# Editing a minibinder against a bacterial DUF4303 protein

A phenylalanine on a loop, directly beside a tyrosine, marks this site on a bacterial DUF4303 domain-containing protein. Around it lie leucines, a pair of prolines and several acidic side chains.

Target sequence: MKDELILLVKEIATAAEKSFLSLFENKESYYYCVLITTGEALPPFISAWSREALEVFRKETSDEDADLLKWFYGDSPYFNFGEENFEIVRELFYVRKLDLDDEIEYFKEIDFRIEAMVLAMELLDKKGIFSLNQPRDKVYINVEVVPPDSSNTIRALRLNKKEDISDWLNEVTEDDL

Starting binder, a 63-residue helical miniprotein: MSEDVKRIIAQFQKAYKPYDDDDKFEEALEEISDYQDDIFEAIRILARFFYFNGGYFRKRRRR

Predicted structure:
Amino acid sequence: MKDELILLVKEIATAAEKSFLSLFENKESYYYCVLITTGEALPPFISAWSREALEVFRKETSDEDADLLKWFYGDSPYFNFGEENFEIVRELFYVRKLDLDDEIEYFKEIDFRIEAMVLAMELLDKKGIFSLNQPRDKVYINVEVVPPDSSNTIRALRLNKKEDISDWLNEVTEDDL
Amino acid sequence: MSEDVKRIIAQFQKAYKPYDDDDKFEEALEEISDYQDDIFEAIRILARFFYFNGGYFRKRRRR
């Protein structure tokens, strides 16, 4: 179990690091850097928003669309950036068993995979990659599930200082926090 | 349509039911059919639909 977790964390962190570092070569100021997965913990992929990319999006669409979609991973030009770097991660996920007939083992496996994603983001944060282009306190990082649920807020608070993500907490969360 | 895409659709259908707006969900499903089992696009299309019609992403717009 611990060895399996270490392997998964290492490979996710390697893929995410390569993808984010390649993206960060454009020297843009990023405010949103995430791993995206689903409620069944499908192999993750990255997305990100920079202030520069959002401003381009605002000019191409509208102030309203940019304000609405600034926290949405899917309309970013950096959606799924570095997808090819995640092939090993997808292989590791696909050989693991997801027991659809045993509810306890099913959710235990999902929790295991999502924990590996969070630990990978913690490793990247410890290496300082989210402060390369901008101060770390200007960056929201997370592992987000889609469709979203309150676990996204739990992970947001684990991966960031609450004071640093107040805009996200006020604009995105279900209960109008 | 691949099994992975079918499972993603089922997950979103389960989460969507509380909102009971089948017309908008059907539009999302039609859009997915254009991408031939591209799971990344299927997830993105469904998430975008949920973002506009679910409560989690648009709370400030209700104010």
């Amino acid at each position: 179990m611990k060895d399996e977790l270490i392997l998964l964390v290492k490979e996710i962190a390697t893929a995410a690091e390569k993808s984010f570092l390649s993206l960060f070569e454009n020297k843009e100021s990023y405010y949103y850097c995430v791993l995206i997965t689903t409620g069944e913990a499908l192999p993750p992929f990255i997305s990100a928003w920079s202030r520069e990319a959002l401003e381009v999006f605002r000019k191409e669409t509208s102030d309203e669309d940019a304000d609405l979609l600034k926290w949405f991973y899917g309309d970013s030009p950096y959606f799924n950036f570095g997808e090819e770097n995640f092939e090993i991660v997808r292989e590791l996920f696909y050989v693991r068993k997801l027991d659809l007939d045993d509810e306890i083992e099913y959710f235990k496996e999902i929790d295991f995979r999502i924990e590996a994603m969070v630990l990978a983001m913690e490793l990247l944060d410890k290496k300082g990659i989210f402060s390369l282009n901008q101060p770390r306190d200007k960056v929201y990082i997370n592992v987000e599930v889609v469709p979203p649920d309150s676990s996204n807020t739990i992970r947001a608070l684990r991966l960031n200082k609450k004071e640093d993500i107040s805009d996200w907490l006020n604009e995105v969360t279900e209960d109008d926090l | 349509m691949s099994e992975d895409v079918k499972r993603i659709i089922a997950q979103f259908q389960k989460a969507y039911k509380p909102y009971d707006d089948d017309d908008k969900f059907e539009e999302a499903l039609e859009e997915i059919s254009d991408y031939q089992d591209d799971i990344f696009e299927a997830i993105r299309i469904l998430a975008r639909f949920f973002y506009f019609n679910g409560g989690y992403f648009r709370k400030r717009r209700r104010r």

Every structure and outcome here is a computer prediction, and none is a measurement. Each design is built on and compared with the incumbent, the best binder so far. Edits always refer to the binder.

## Design 1: F40Y, A47K

F40Y with A47K gives a far poorer predicted binder. In the incumbent, both sit on helix 3, F40 against target F45, N80 and E83, and A47 against target F72 and Y73. The variant cannot be placed reliably. A long, charged lysine may not fit beside those rings, though the added hydroxyl at 40 could also contribute.

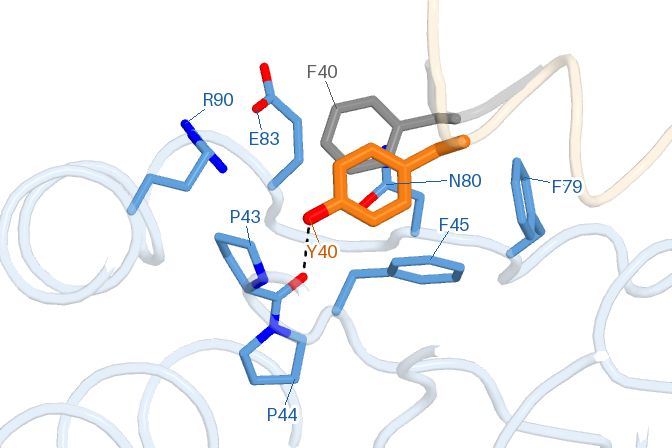
F40Y near target F45, F79, N80 and E83, with the old side chain gray, the new one orange and target residues blue. Dashes in these pictures mark polar contacts in a single prediction; the description keeps to bonds found in a majority of the models.

## Design 2: A15P, A47D, F57H

With A15P, A47D and F57H, the modelled interface deteriorates. No dependable pose emerges. A15 had touched target P147, while F57 had no regular partner. Proline could disrupt helix 1, and aspartate brings charge to the target's aromatic pair, but the effects cannot be separated.

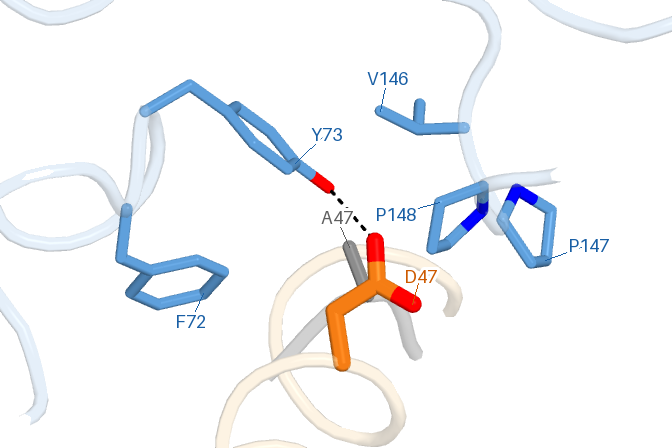
A47D beside target F72 and Y73.

## Design 3: F40Q, R44Y, F50Y

The combination of F40Q, R44Y and F50Y is computed to be highly unfavorable. Its placement is uncertain. The edits remove the ring lying on target F45, take away the arginine paired with target D75, and add a hydroxyl near target P147 and P148. Any of these could hurt helix 3's fit.

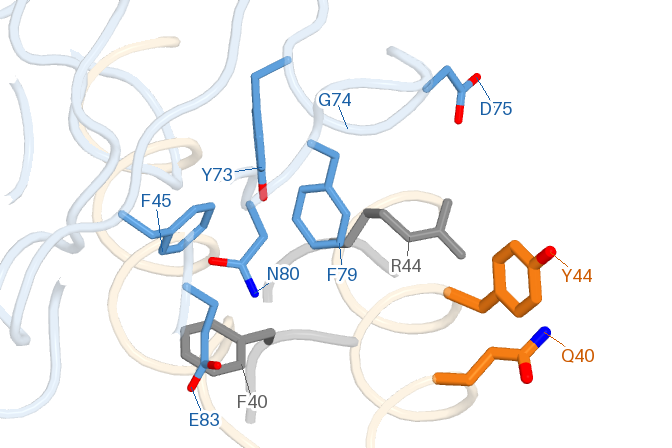
F40Q and R44Y, laid onto the earlier pose, near target F45, D75 and F79.

## Design 4: Y56L

Y56L is expected to be a weaker binder. The helix 4 tyrosine rests on target P148 and E174, whereas the leucine variant finds no convincing pose. A flat ring probably covers the proline better than a branched side chain does.

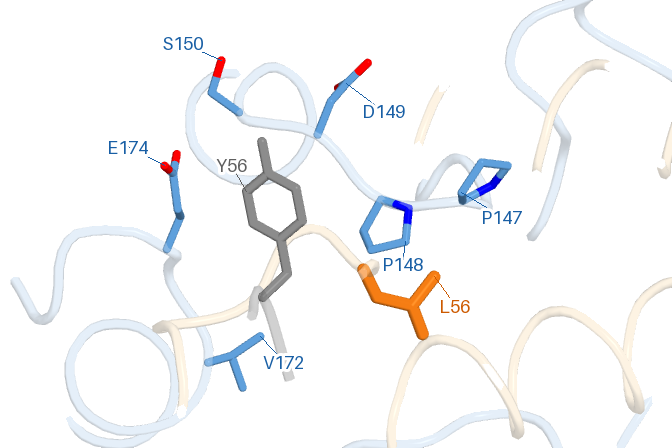
Y56L, laid onto the earlier pose, near target P148 and E174.

## Design 5: A47G

A47G improves the modelled interface and becomes the incumbent. Glycine only grazes target F72 and Y73, where alanine sat against them. Meanwhile binder I43 reaches target Y73, I39 meets target L42 as I8 leaves it, and Q11 hydrogen-bonds to the target G39 backbone. Removing the methyl may let helix 3 settle closer, which would also fit the setbacks with lysine and aspartate.

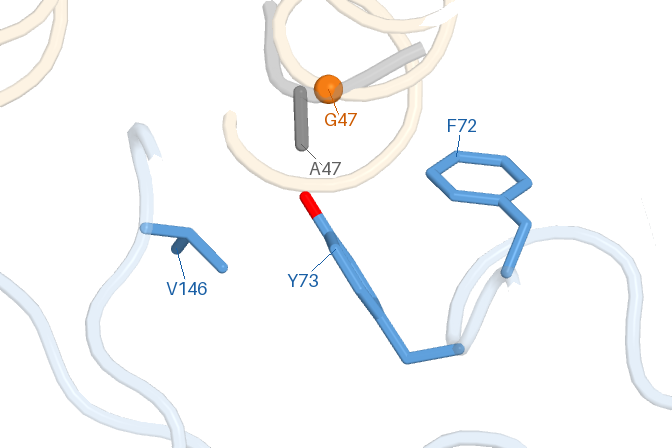
A47G beside target F72, Y73 and V146.

## Design 6: P18K, K24V

With P18K and K24V, the binder is predicted to bind much more tightly, and both edits are carried forward. Neither original residue had a lasting target contact. K18 now hydrogen-bonds to the target D176 backbone and lies against target L177, while V24 on helix 2 remains uninvolved.

The pose shifts: binder Y51 trades target L69 for P148, and Y56 gains a hydrogen bond to target E174. Lysine suits this acidic tail, and removing proline may relax helix 1, but neither edit is isolated.

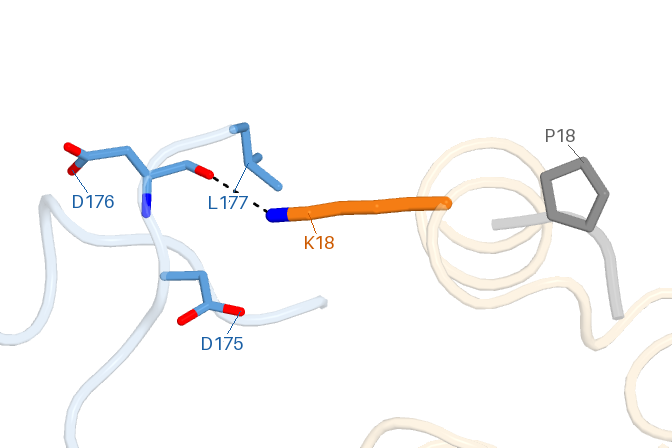
P18K near target D175, D176 and L177, with the old binder laid onto the new pose.

## Design 7: A10R, Q11L, F40H

A10R, Q11L and F40H together make a better predicted binder, the new incumbent. Position 10 stays out of contact. L11 gives up glutamine's hydrogen bonds to target G39 and E40 and instead nestles against target T38 and E40. H40 keeps phenylalanine's contacts with target F45, F79 and N80, but not E83. Binder R60 also gains a salt bridge to target E174. Nonpolar contact at 11 and a compact ring at 40 plausibly suit these surfaces, though the credit is shared.

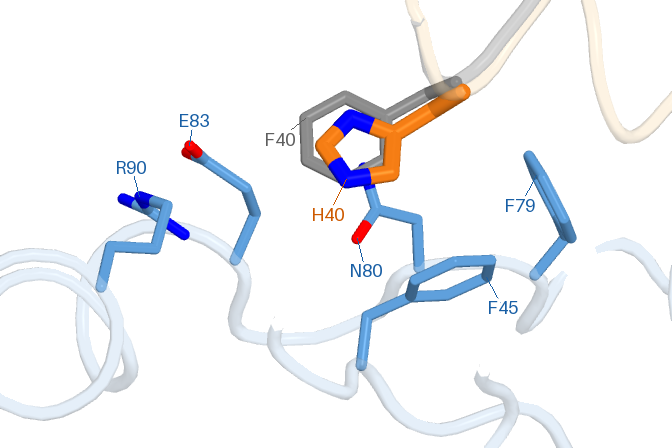
F40H beside target F45, F79 and N80.

## Design 8: Q36P

Q36P leaves predicted binding essentially unchanged, so the incumbent stays. Neither residue engages the target, and this binder loop appears to accommodate proline's rigidity.

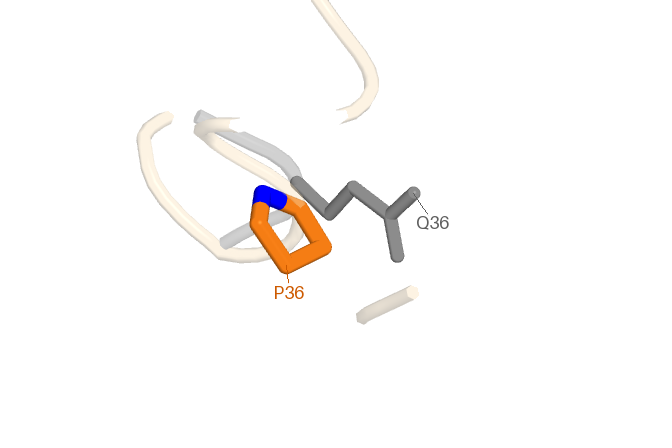
Q36P, with no target residue close enough to draw.

## Design 9: D37Y, D38N

The modelled interface deteriorates sharply with D37Y and D38N. These loop positions make no regular target contact before or after. Farther away, binder F52 loses target F72, F57 moves from target L68 to E171, and Y56 loses its hydrogen bond to target E174. The aspartates may stabilize the start of helix 3, but direct contacts do not explain the result.

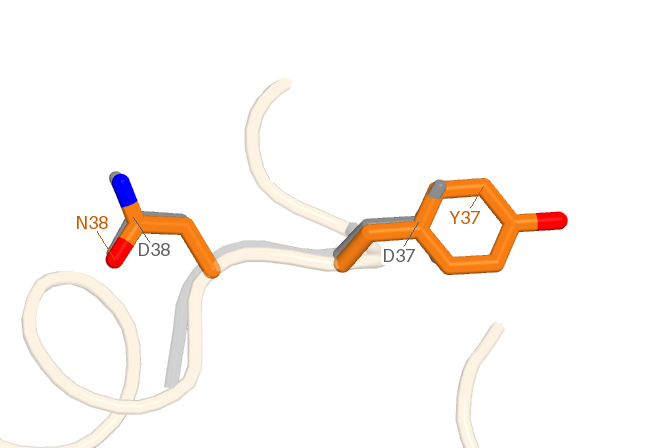
D37Y and D38N, with no target residue within drawing range.

## Design 10: D22E, D23E, F50Y

D22E, D23E and F50Y yield a poorer predicted binder. The helix 2 positions remain off the interface, and Y50 touches target P148 as phenylalanine did. However, binder F52 leaves target F72, and R60 loses its bonds to target V172 and E174. The hydroxyl finds no evident partner, though the cause is unresolved.

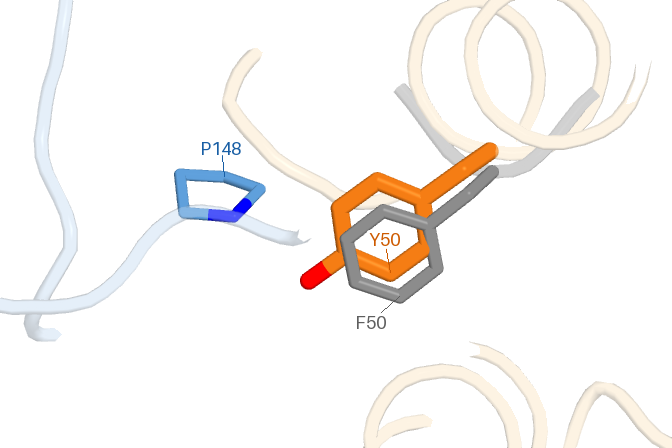
F50Y beside target P148.

## Design 11: D34K, Y51K

With D34K and Y51K, the binder is predicted to bind far more weakly. Loop position 34 has no target partner either way. Y51 spanned target F72, Y73 and P148, whereas K51 lies against target L68 and L69 in a shifted pose. A flexible, charged chain is probably a poor substitute for a ring among these largely nonpolar groups.

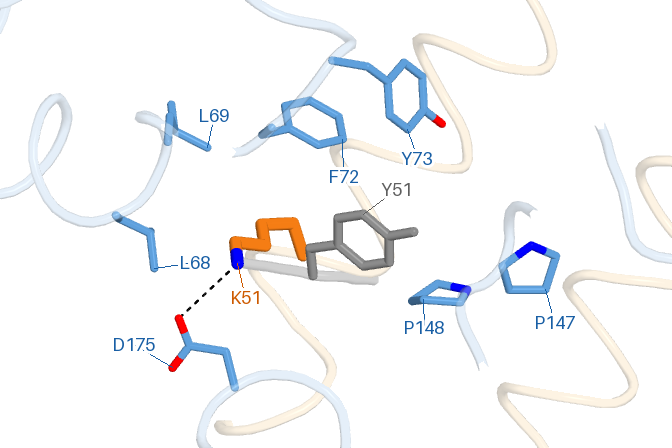
Y51K among target L68, L69, F72, Y73 and P148.

## Design 12: Y51K, F57V

Pairing Y51K with F57V is computed to be strongly unfavorable. K51 again exchanges tyrosine's partners for target L68 and L69, and the shorter V57 loses phenylalanine's contact with target L68. Hydrogen bonds from binder Y56 and R60 to target E174 and V172 also disappear, suggesting that helix 4 loosens.

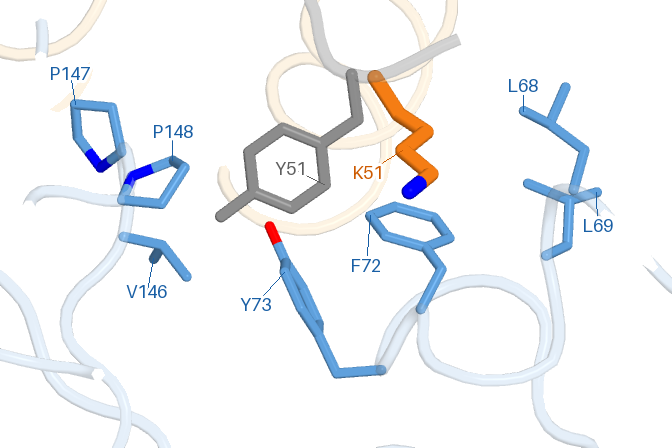
Y51K near target L68, L69, F72 and Y73.

## Design 13: D22E, Y51K, F57V

D22E, Y51K and F57V give what is expected to be a weaker binder. K51 retains only target F72, and V57 again falls short of target L68. The drop is smaller than in design 12, but the sole added edit, D22E, makes no steady contact that would explain the difference.

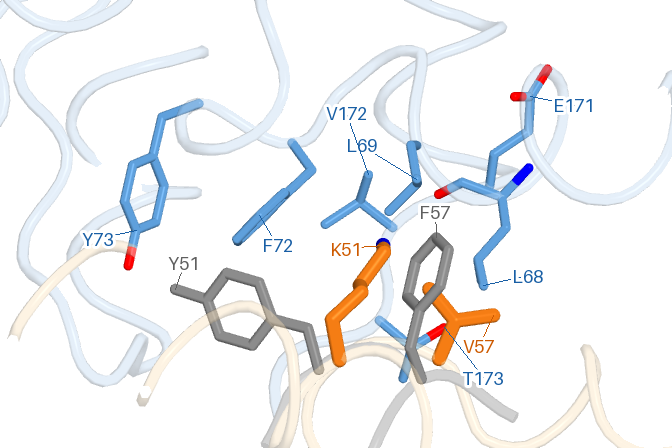
Y51K and F57V near target L68, L69, F72 and Y73.

## Design 14: I8N

I8N alone makes a much poorer predicted binder. In the incumbent, I8 merely brushes target T38 and L42, yet the variant has no trustworthy pose. The isoleucine may support helix 1 within the binder's own fold, a role that polar asparagine would fill badly.

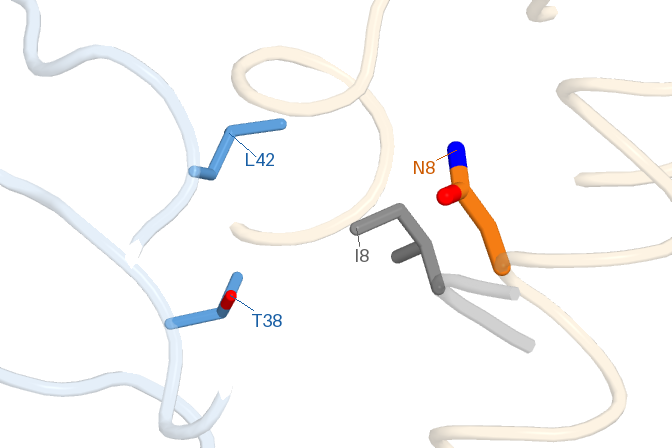
I8N, laid onto the earlier pose, near target T38 and L42.

## Design 15: I9V, Y51K

Under I9V and Y51K, the modelled interface deteriorates. Position 9 stays clear of the target. K51 keeps target F72 but loses Y73 and P148, and binder Y56 also comes off target P148. Lysine at 51 has now accompanied a decline with different companion edits, which points to the missing ring as a shared cause.

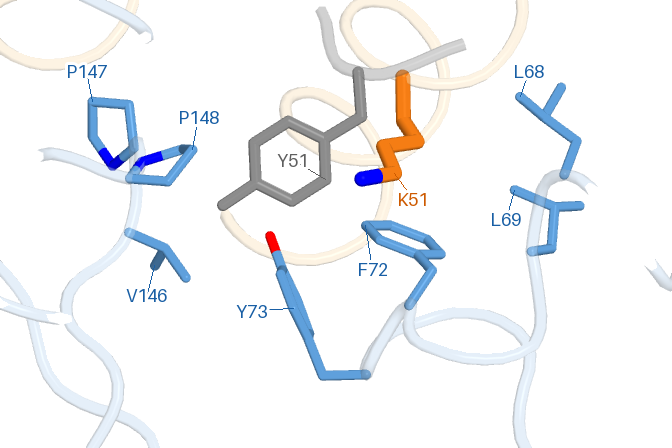
Y51K near target F72, Y73 and P148.

## Design 16: R10A, L11Q, F12Y

R10A, L11Q and F12Y are computed to be very unfavorable together. Position 10 remains uninvolved, but position 11 loses target T38 and E40, and position 12 loses target V146 and P147. The pose changes, breaking binder R7's salt bridge to target E40 and bringing binder F25 onto target V146 and P147. Since A10 and Q11 were present in earlier incumbents, suspicion falls on the new hydroxyl at 12, although it is not isolated.

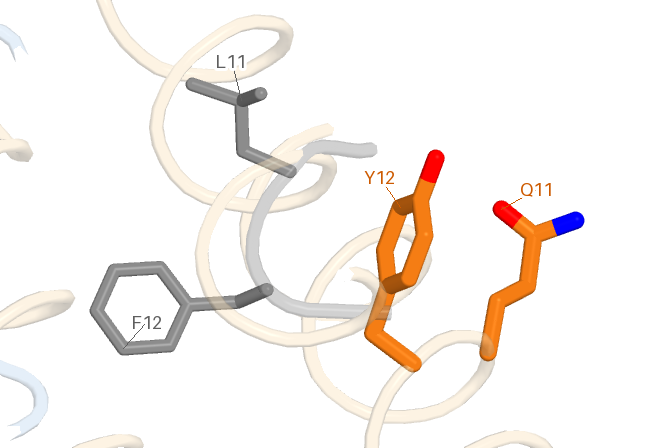
L11Q and F12Y, with the old binder laid onto the new pose and no target residue near enough to draw.

## Design 17: L11I, Y51W, R60H

The variant carrying L11I, Y51W and R60H is predicted to bind more weakly. I11 preserves leucine's contacts. In a shifted pose, W51 keeps target F72, exchanges Y73 and P148 for W71 and V172, and hydrogen-bonds to the target L68 backbone. H60 loses arginine's backbone bonds to target V172 and T173 and its salt bridge to target E174. Histidine probably lacks the necessary reach and charge, and tryptophan's bulk may displace the binder.

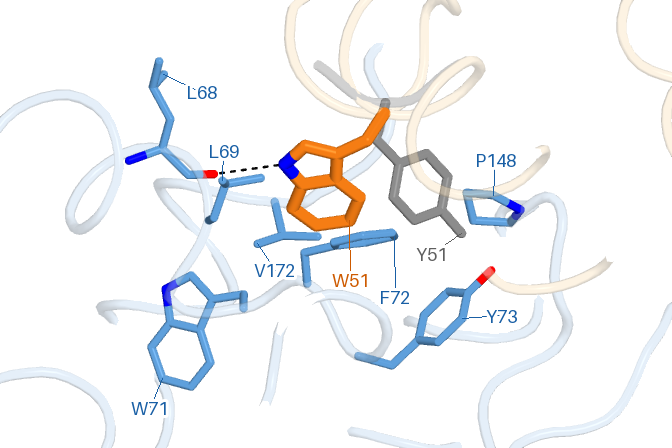
Y51W among target L68, W71, F72 and V172.

## Design 18: Y56R

Y56R is a poorer predicted binder. Tyrosine lay on target P148 and hydrogen-bonded to target E174, while arginine only skims target P148 and T173. Despite its charge, it forms no salt bridge. As with leucine, ring shape seems to be what is missing.

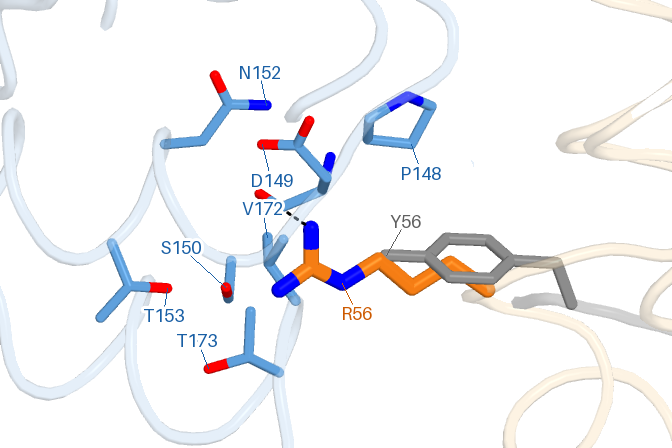
Y56R near target P148, V172 and T173.

## Design 19: R7N, H40V, Y56H

With R7N, H40V and Y56H, the design is expected to be a weaker binder. N7 gives up the salt bridge to target E40. V40 keeps all of histidine's partners, and H56 touches target P148, V172 and E174 without tyrosine's hydrogen bond. The lost polar interactions are plausible causes, but none is tested alone.

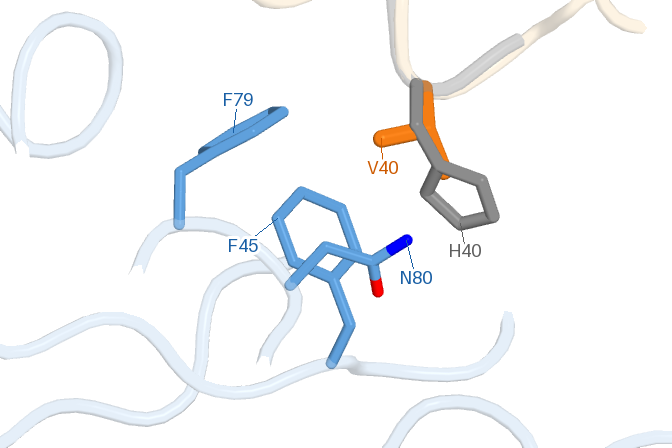
H40V beside target F45, F79 and N80.

## The final binder

Design 7 is the best overall. It carries A10R, Q11L, P18K, K24V, F40H and A47G, has a confidently modelled interface, and is predicted to bind far more tightly than the start.

Final sequence: MSEDVKRIIRLFQKAYKKYDDDDVFEEALEEISDYQDDIHEAIRILGRFFYFNGGYFRKRRRR

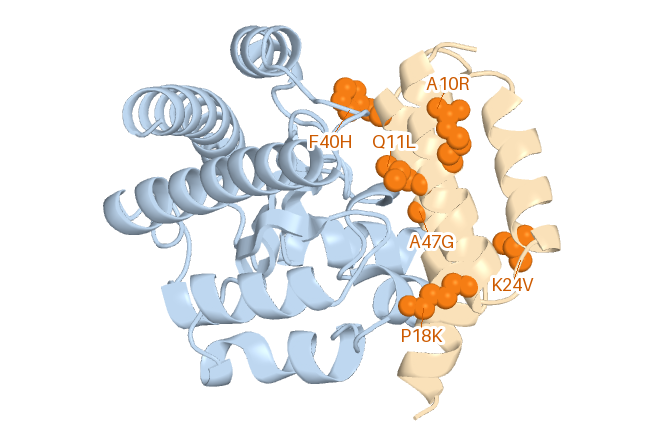
The final complex, with the target pale blue, the binder pale orange and side chains that differ from the start as orange spheres.

## What this target wants

At the center, the predictions favor glycine at binder position 47, apparently leaving room for target F72 and Y73, with I43, Y51 and F52 gathered around those rings. Binder F50 and Y56 cover target P148, while L11, F12 and A15 present a nonpolar face toward target T38, V146 and P147. Histidine at 40 is compatible with the patch around target F45 and F79.

Around the edge, the best model pairs binder R7, R48 and R60 with target E40, D75 and E174, and Y56 adds a hydrogen bond to target E174. P18K and K24V accompany the largest predicted gain, although neither holds a steady contact in the final model.

The predictions disfavor leucine or arginine at 56 and asparagine at 8. With less certainty, because other edits came along, they also disfavor charged residues at 47, lysine or tryptophan at 51, histidine at 60 and tyrosine at 12 or 50. Binder D37 and D38 appear worth keeping even though they stay clear of the target.